Interviewer: What is the target?

Designer: A bacterial DNA-binding protein of the MmcQ/YjbR family, or possibly one domain of it. The site combines aromatic and aliphatic residues with several arginines. All structures and outcomes here come from computation, not experiment.

Interviewer: The target sequence is MTINELRILCLSLPGTHEKLTWGDGEHDGDVTFRVKDRIYLITGPDGGRASIRTSIDQQAELMDAFPDAFSSAPYVGRFGWVSVKLDLLDPELIRGVIEGAWRRTAPKAIVAEFDAARR

The starting 66-residue minibinder is MTLLERMKELAKEYAKENTDPNDVVGDALISAYEDSPDKEEVIKFAKSLSVDEVLELAEELVEENQ

The two are predicted to dock like this:
């Protein structure tokens, strides 16, 4: 999955907006994807990796099944975030992980409206 | 206010919308990191024993909201 495809996918999910944050004037920050200002995906300027919110259980499953592509995210990995190499996996698997992150993060009413519109 | 006190305030806010204490602490750390003028202080806090105090609080708060 390319960084542009990742951006298009995130922005297609209701309530998602992107924000560049924590740049320091010498370095560009990271692009973050958020719903109700809660972050569920973080990518750096090179676009090769993304950090994605998961549960502790999902994190363990992904890292066990795909140890070359998934690792514990820096600093917040202890709390269920994964780091993923975007080019090592089937795009459909990555898409499912990203949608799952959004579902975990978004207000339940937003998720319910999304699901109802798709039925 | 200290970083620990700020983290506890953030945990109280995030616990209202989370059923998993790990998400509460993760959200609080990310919020503190974004807002802090000293990013290295937050990184050091995340690796310290002090983050465990916030996790314990988050566990209590999530249980109380059930």
């Amino acid at each position: 999955m390319t960084i542009n495809e990742l951006r298009i996918l995130c922005l297609s999910l209701p309530g998602t907006h992107e924000k560049l944050t924590w740049g320091d004037g010498e370095h560009d920050g990271d692009v973050t994807f958020r719903v109700k200002d809660r972050i569920y995906l973080i990518t750096g300027p090179d676009g090769g990796r993304a950090s994605i919110r998961t549960s502790i259980d999902q994190q363990a499953e992904l890292m066990d099944a795909f140890p070359d592509a998934f690792s514990s995210a820096p600093y917040v990995g202890r709390f269920g975030w994964v780091s993923v190499k975007l080019d090592l996996l089937d795009p459909e698997l990555i898409r499912g992980v990203i949608e799952g992150a959004w579902r975990r993060t978004a207000p339940k009413a937003i998720v319910a409206e999304f699901d109802a519109a798709r039925r | 206010m200290t970083l620990l006190e700020r983290m506890k305030e953030l945990a109280k806010e995030y616990a209202k919308e989370n059923t998993d204490p790990n998400d509460v602490v993760g959200d609080a750390l990310i919020s503190a990191y974004e807002d802090s003028p000293d990013k290295e202080e937050v990184i050091k806090f995340a690796k310290s024993l002090s983050v465990d105090e916030v996790l314990e609080l988050a566990e209590e708060l999530v249980e109380e909201n059930q």

How do they meet?

Designer: Mainly through the binder's second helix. Its nonpolar side chains cover target Trp22, Val76, Phe79 and Trp81, while acidic residues on and near it pair with target Lys19, Arg34, Arg38, Arg53 and Arg104.

Interviewer: In the first round, is Glu34Trp predicted to bind worse than the start?

Designer: No, about equally. Binder Glu34 loses its salt bridges to target Lys19 and Arg34, while tryptophan rests against target Thr21 and Asp30. New packing, including some on target Tyr75, may compensate. The start remains the current lead.

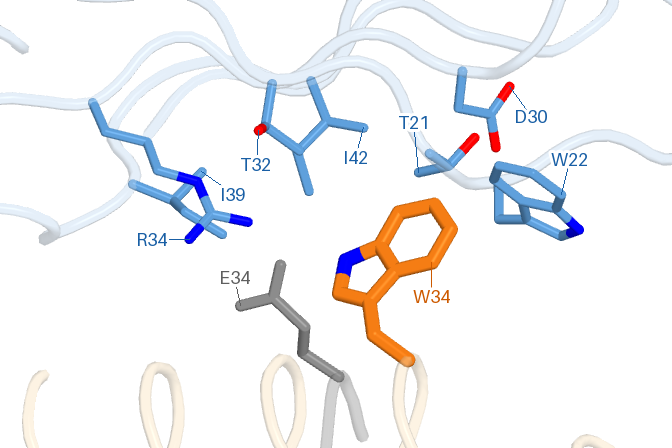
Glu34Trp near target Thr21 and Asp30, with the old side chain gray, the new one orange and target residues blue. Each close-up shows one of several predicted models, with close polar atoms joined by dashes; a bond that most other predictions lack is treated as absent in the text.

Interviewer: Is Leu29Arg likely to gain or lose affinity?

Designer: Likely to lose a great deal. Leucine in the second helix lies against target Val76 and Phe79, and with arginine no reliable binding mode emerges. A charge probably suits that greasy patch poorly.

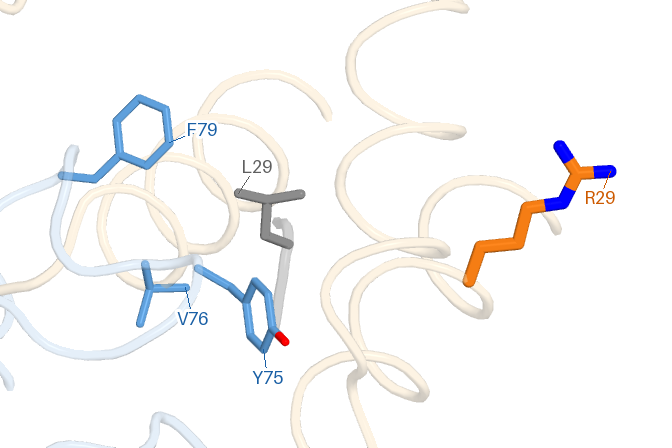
Leu29Arg overlaid on the earlier pose, by target Val76 and Phe79.

Interviewer: Would Ala46Thr hold the target more firmly?

Designer: Yes, according to the prediction. Alanine in the third helix only grazes target Tyr75. Threonine packs against it and hydrogen-bonds to its backbone, and binder Leu29 engages it too. This becomes the current lead.

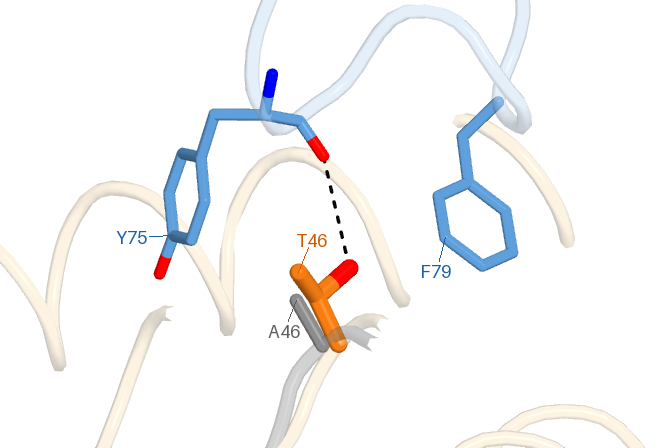
Ala46Thr beside target Tyr75 and Phe79.

Interviewer: Is Val51Tyr bad news for binding?

Designer: Yes, very bad in the model. Valine in the fourth helix touches target Phe79. Tyrosine also reaches target Arg78, but binder Leu29 loses target Tyr75 and Phe79, suggesting that the ring crowds out better contacts.

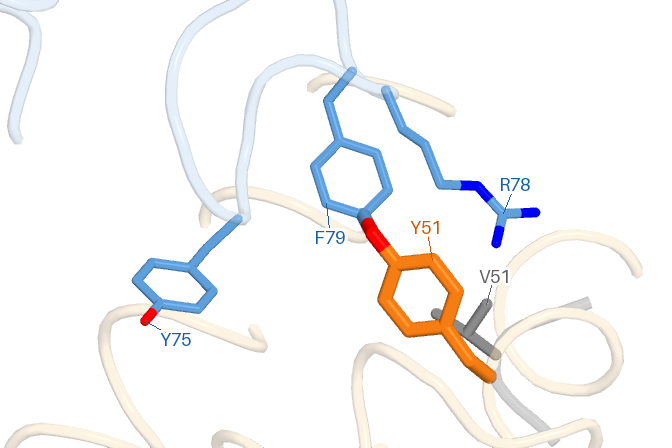
Val51Tyr beside target Arg78 and Phe79.

Interviewer: Is Asn22Met/Asp23Glu/Asp27Tyr worse than the current lead?

Designer: Yes, it is predicted to be far worse. In the second helix, position 22 loses target Ile56, position 23 loses target Arg104, and position 27 gives up salt bridges to target Arg38 and Arg53. The binder shifts. Lost charge pairing is a plausible cause, though no single substitution can be blamed.

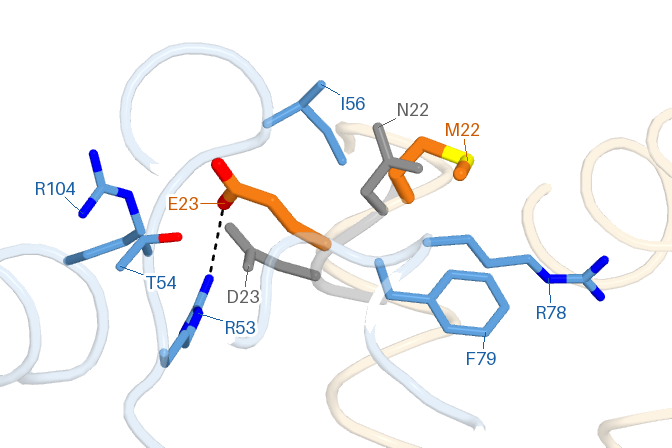
Asn22Met and Asp23Glu near target Arg53, Ile56, Phe79 and Arg104.

Interviewer: Should Asp20Glu gain or lose affinity?

Designer: It is expected to lose heavily. This loop aspartate forms a salt bridge with target Arg104, which glutamate hardly reaches. The charge is unchanged, so the extra carbon probably misplaces it.

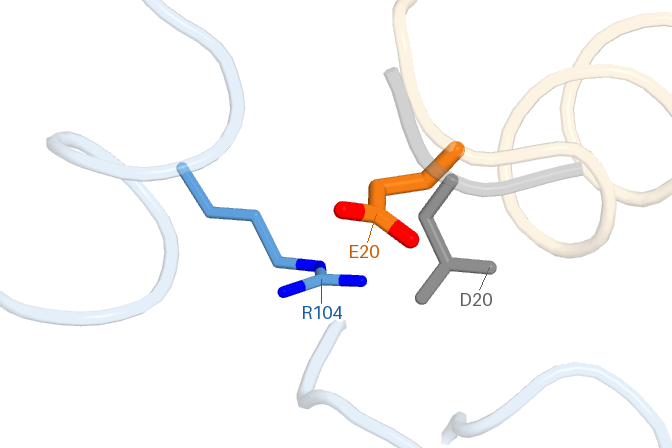
Asp20Glu beside target Arg104.

Interviewer: Would Gly26Ser/Ile30Leu/Lys47Phe give a firmer hold?

Designer: Yes, a firmer one is predicted. Glycine offered almost nothing, whereas binder Ser26 hydrogen-bonds to target Arg53 and Trp81. Binder Leu30 trades target Trp22 for Ile42 and Val76, and binder Phe47 meets target Tyr75, where lysine had no lasting contact. All three enter the current lead, with the credit undivided.

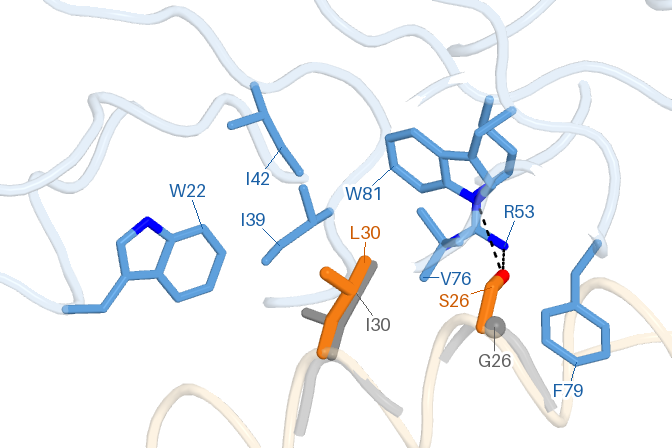
Gly26Ser and Ile30Leu among target Ile42, Arg53, Val76 and Trp81.

Interviewer: Does Val25Ile/Leu29Gln/Val51Met spell trouble?

Designer: Yes, serious trouble: the prediction finds no dependable complex. All three original side chains touch target Phe79. Polar glutamine at 29 is a suspect, given the arginine result, but the other substitutions may contribute.

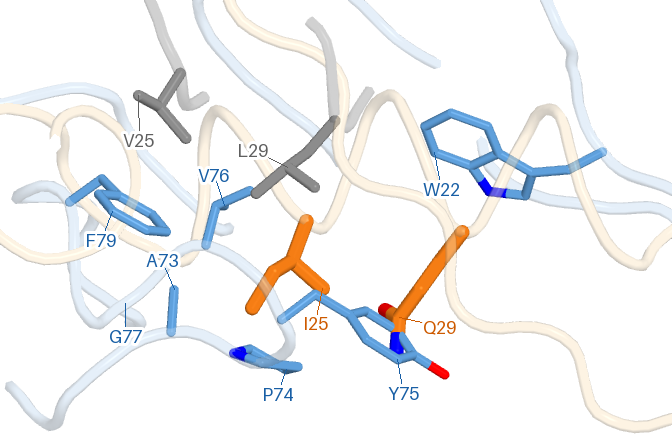
Val25Ile and Leu29Gln overlaid on the earlier pose, near target Val76 and Phe79.

Interviewer: Does Asn18Gln/Ser26Thr/Tyr33Glu bind worse?

Designer: Yes, far worse in the model. Binder Gln18 keeps the hydrogen bond to target Arg38, and binder Glu33 adds one to target Tyr75. But threonine at 26 loses both of serine's, perhaps because its methyl fits badly. The effects cannot be separated.

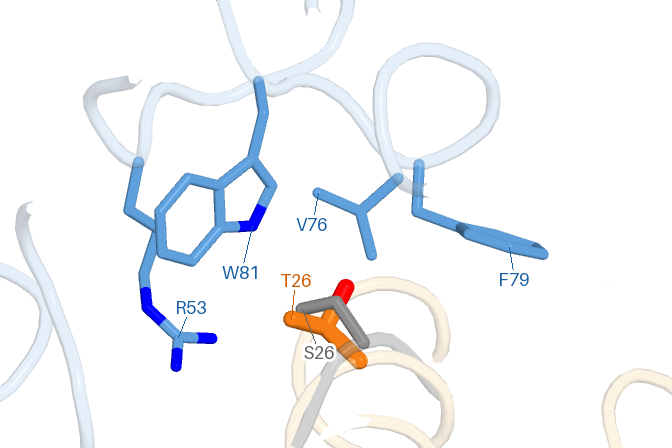
Ser26Thr near target Arg53 and Trp81.

Interviewer: Is Thr46Arg/Phe47Tyr likely to gain or lose affinity?

Designer: Likely to gain. Both old residues simply packed on target Tyr75, and both new ones hydrogen-bond to its backbone. Binder Arg46 also stretches along target Arg78 and Phe79, apparently tolerating the like charge nearby. The pair joins the current lead.

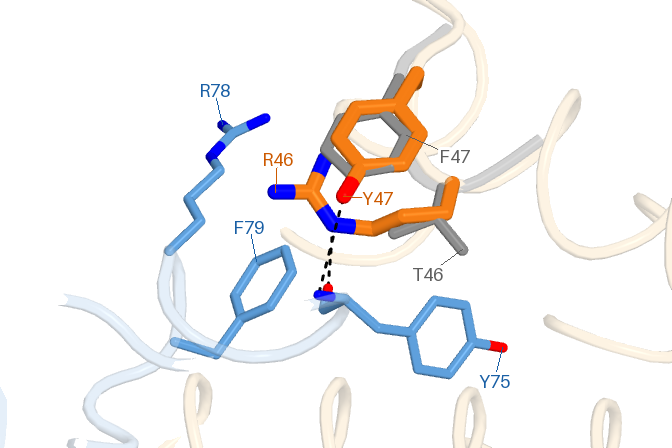
Thr46Arg and Phe47Tyr by target Tyr75, Arg78 and Phe79.

Interviewer: Would Glu17Met/Asn22Ser/Arg46Lys grip more tightly?

Designer: No, much less tightly, by prediction. Position 17 in the first helix leaves target Arg38, and position 22 loses target Ile56. Lysine keeps arginine's charge but not its bond to target Tyr75, hinting that charge alone is insufficient. Binder Ser26 loses contacts too.

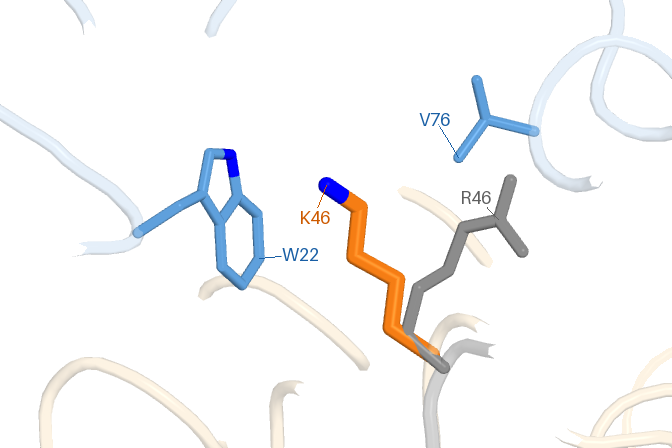
Arg46Lys with target Trp22 and Val76, the old binder overlaid on the new pose.

Interviewer: Is Glu17Gln/Leu30Phe/Val42Asn bad news?

Designer: Yes, the computed loss is large. Binder Gln17 only brushes target Arg38. Phenylalanine at 30 adds target Trp22 and Ile42, but binder positions 29, 30 and 42 all let go of target Tyr75, which may outweigh that.

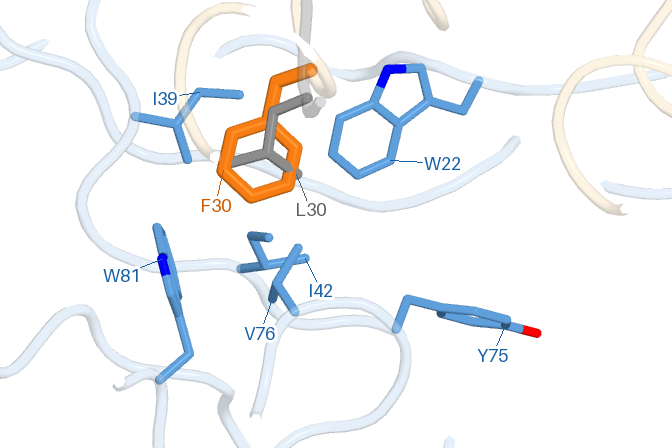
Leu30Phe among target Trp22, Ile42, Tyr75 and Trp81.

Interviewer: Is Val25Phe worse than the current lead?

Designer: Yes, it is predicted to be much worse. Either residue touches target Phe79, but with the ring, binder Glu17 and Asn18 lose target Arg38. The added bulk may disturb how the binder sits.

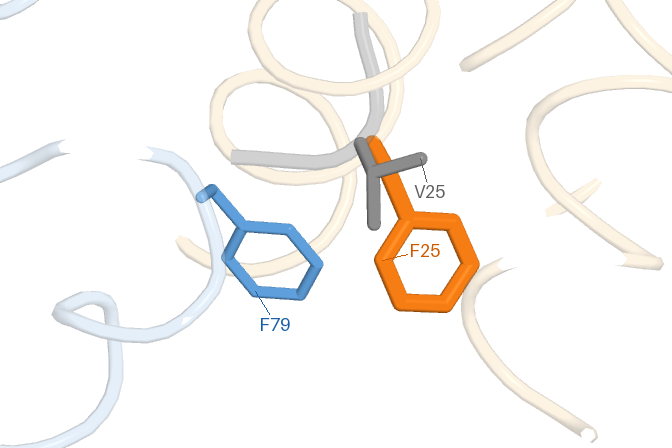
Val25Phe against target Phe79.

Interviewer: Should Ser26Gly/Leu30Ile raise or lower affinity?

Designer: It should lower it. Restoring these starting residues removes serine's hydrogen bonds, and position 30 swaps target Tyr75 for Trp22. That supports Ser26 and Leu30 as a pair without separating them.

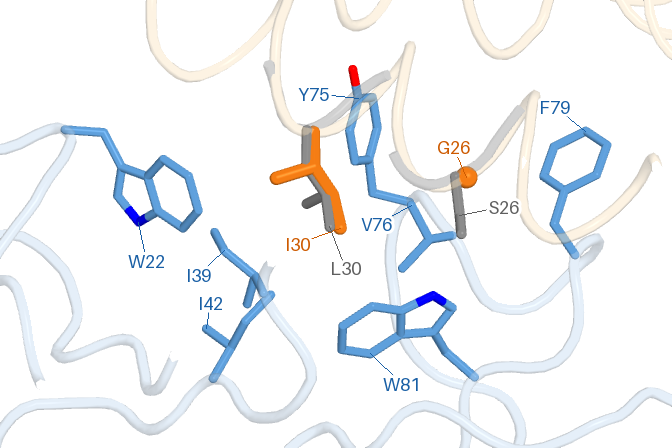
Ser26Gly and Leu30Ile near target Trp22, Tyr75 and Trp81.

Interviewer: Would Ser26Ala/Leu30Gln hold more firmly?

Designer: No, far less firmly in the model, with no trustworthy pose. Alanine lacks serine's hydroxyl, and glutamine would bring an amide among target Ile39, Val76 and Trp81. Either could be costly.

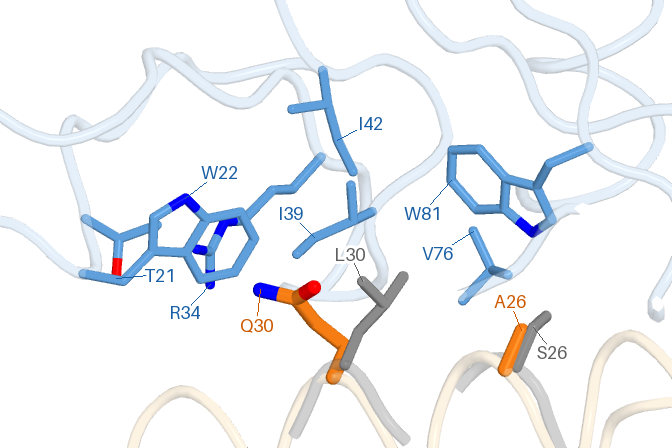
Ser26Ala and Leu30Gln overlaid on the earlier pose, near target Ile39, Val76 and Trp81.

Interviewer: Is Asp27Glu bad news for binding?

Designer: Yes, the predicted loss is severe, and the binder's placement becomes uncertain. Aspartate bridges target Arg38 and Arg53, so its shorter reach probably matters, as at position 20.

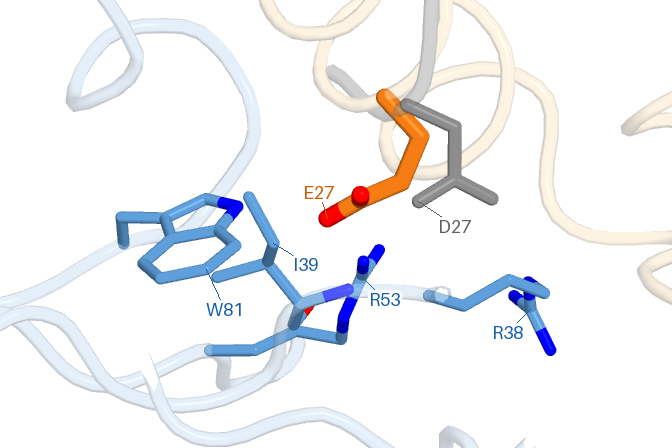
Asp27Glu overlaid on the earlier pose, by target Arg38 and Arg53.

Interviewer: Does Tyr47Met bind worse?

Designer: Yes, far worse by prediction. Tyrosine hydrogen-bonds to the backbone of target Tyr75, while methionine makes no persistent contact. The binder shifts and loses contacts with target Arg38, suggesting that tyrosine steadies the whole arrangement.

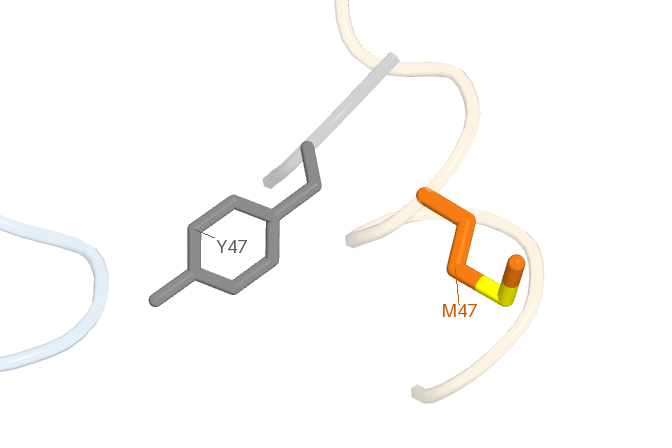
Tyr47Met, the old binder overlaid on the new pose, with no target residue close enough to draw.

Interviewer: Which design is best overall?

Designer: The one carrying Gly26Ser/Ile30Leu/Ala46Arg/Lys47Tyr, predicted to bind far better than the start, with a confidently modelled interface.

Its sequence is MTLLERMKELAKEYAKENTDPNDVVSDALLSAYEDSPDKEEVIKFRYSLSVDEVLELAEELVEENQ

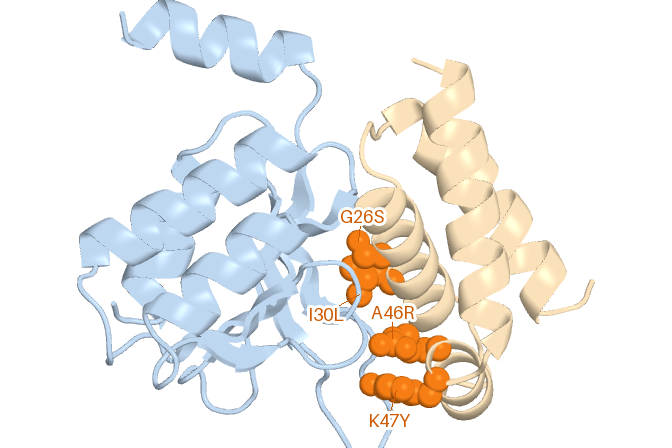
The final complex, target pale blue and binder pale orange, with side chains that differ from the start as orange spheres.

Interviewer: What does this target want from a binder?

Designer: The predictions favor short acidic side chains at binder positions 20, 23 and 27, facing target Arg104, Arg53 and Arg38. They favor modest nonpolar residues at 25, 29, 30 and 51, over the patch around target Val76, Phe79 and Trp81, with a small hydrogen-bonding serine at 26. Arginine at 46 and tyrosine at 47 suit the backbone of target Tyr75, while position 34 accepts glutamate or tryptophan. They disfavor lengthening Asp20 or Asp27, aromatic bulk at 25 or 51, methionine at 47, and charged or polar replacements for Leu29, probably for Leu30 as well.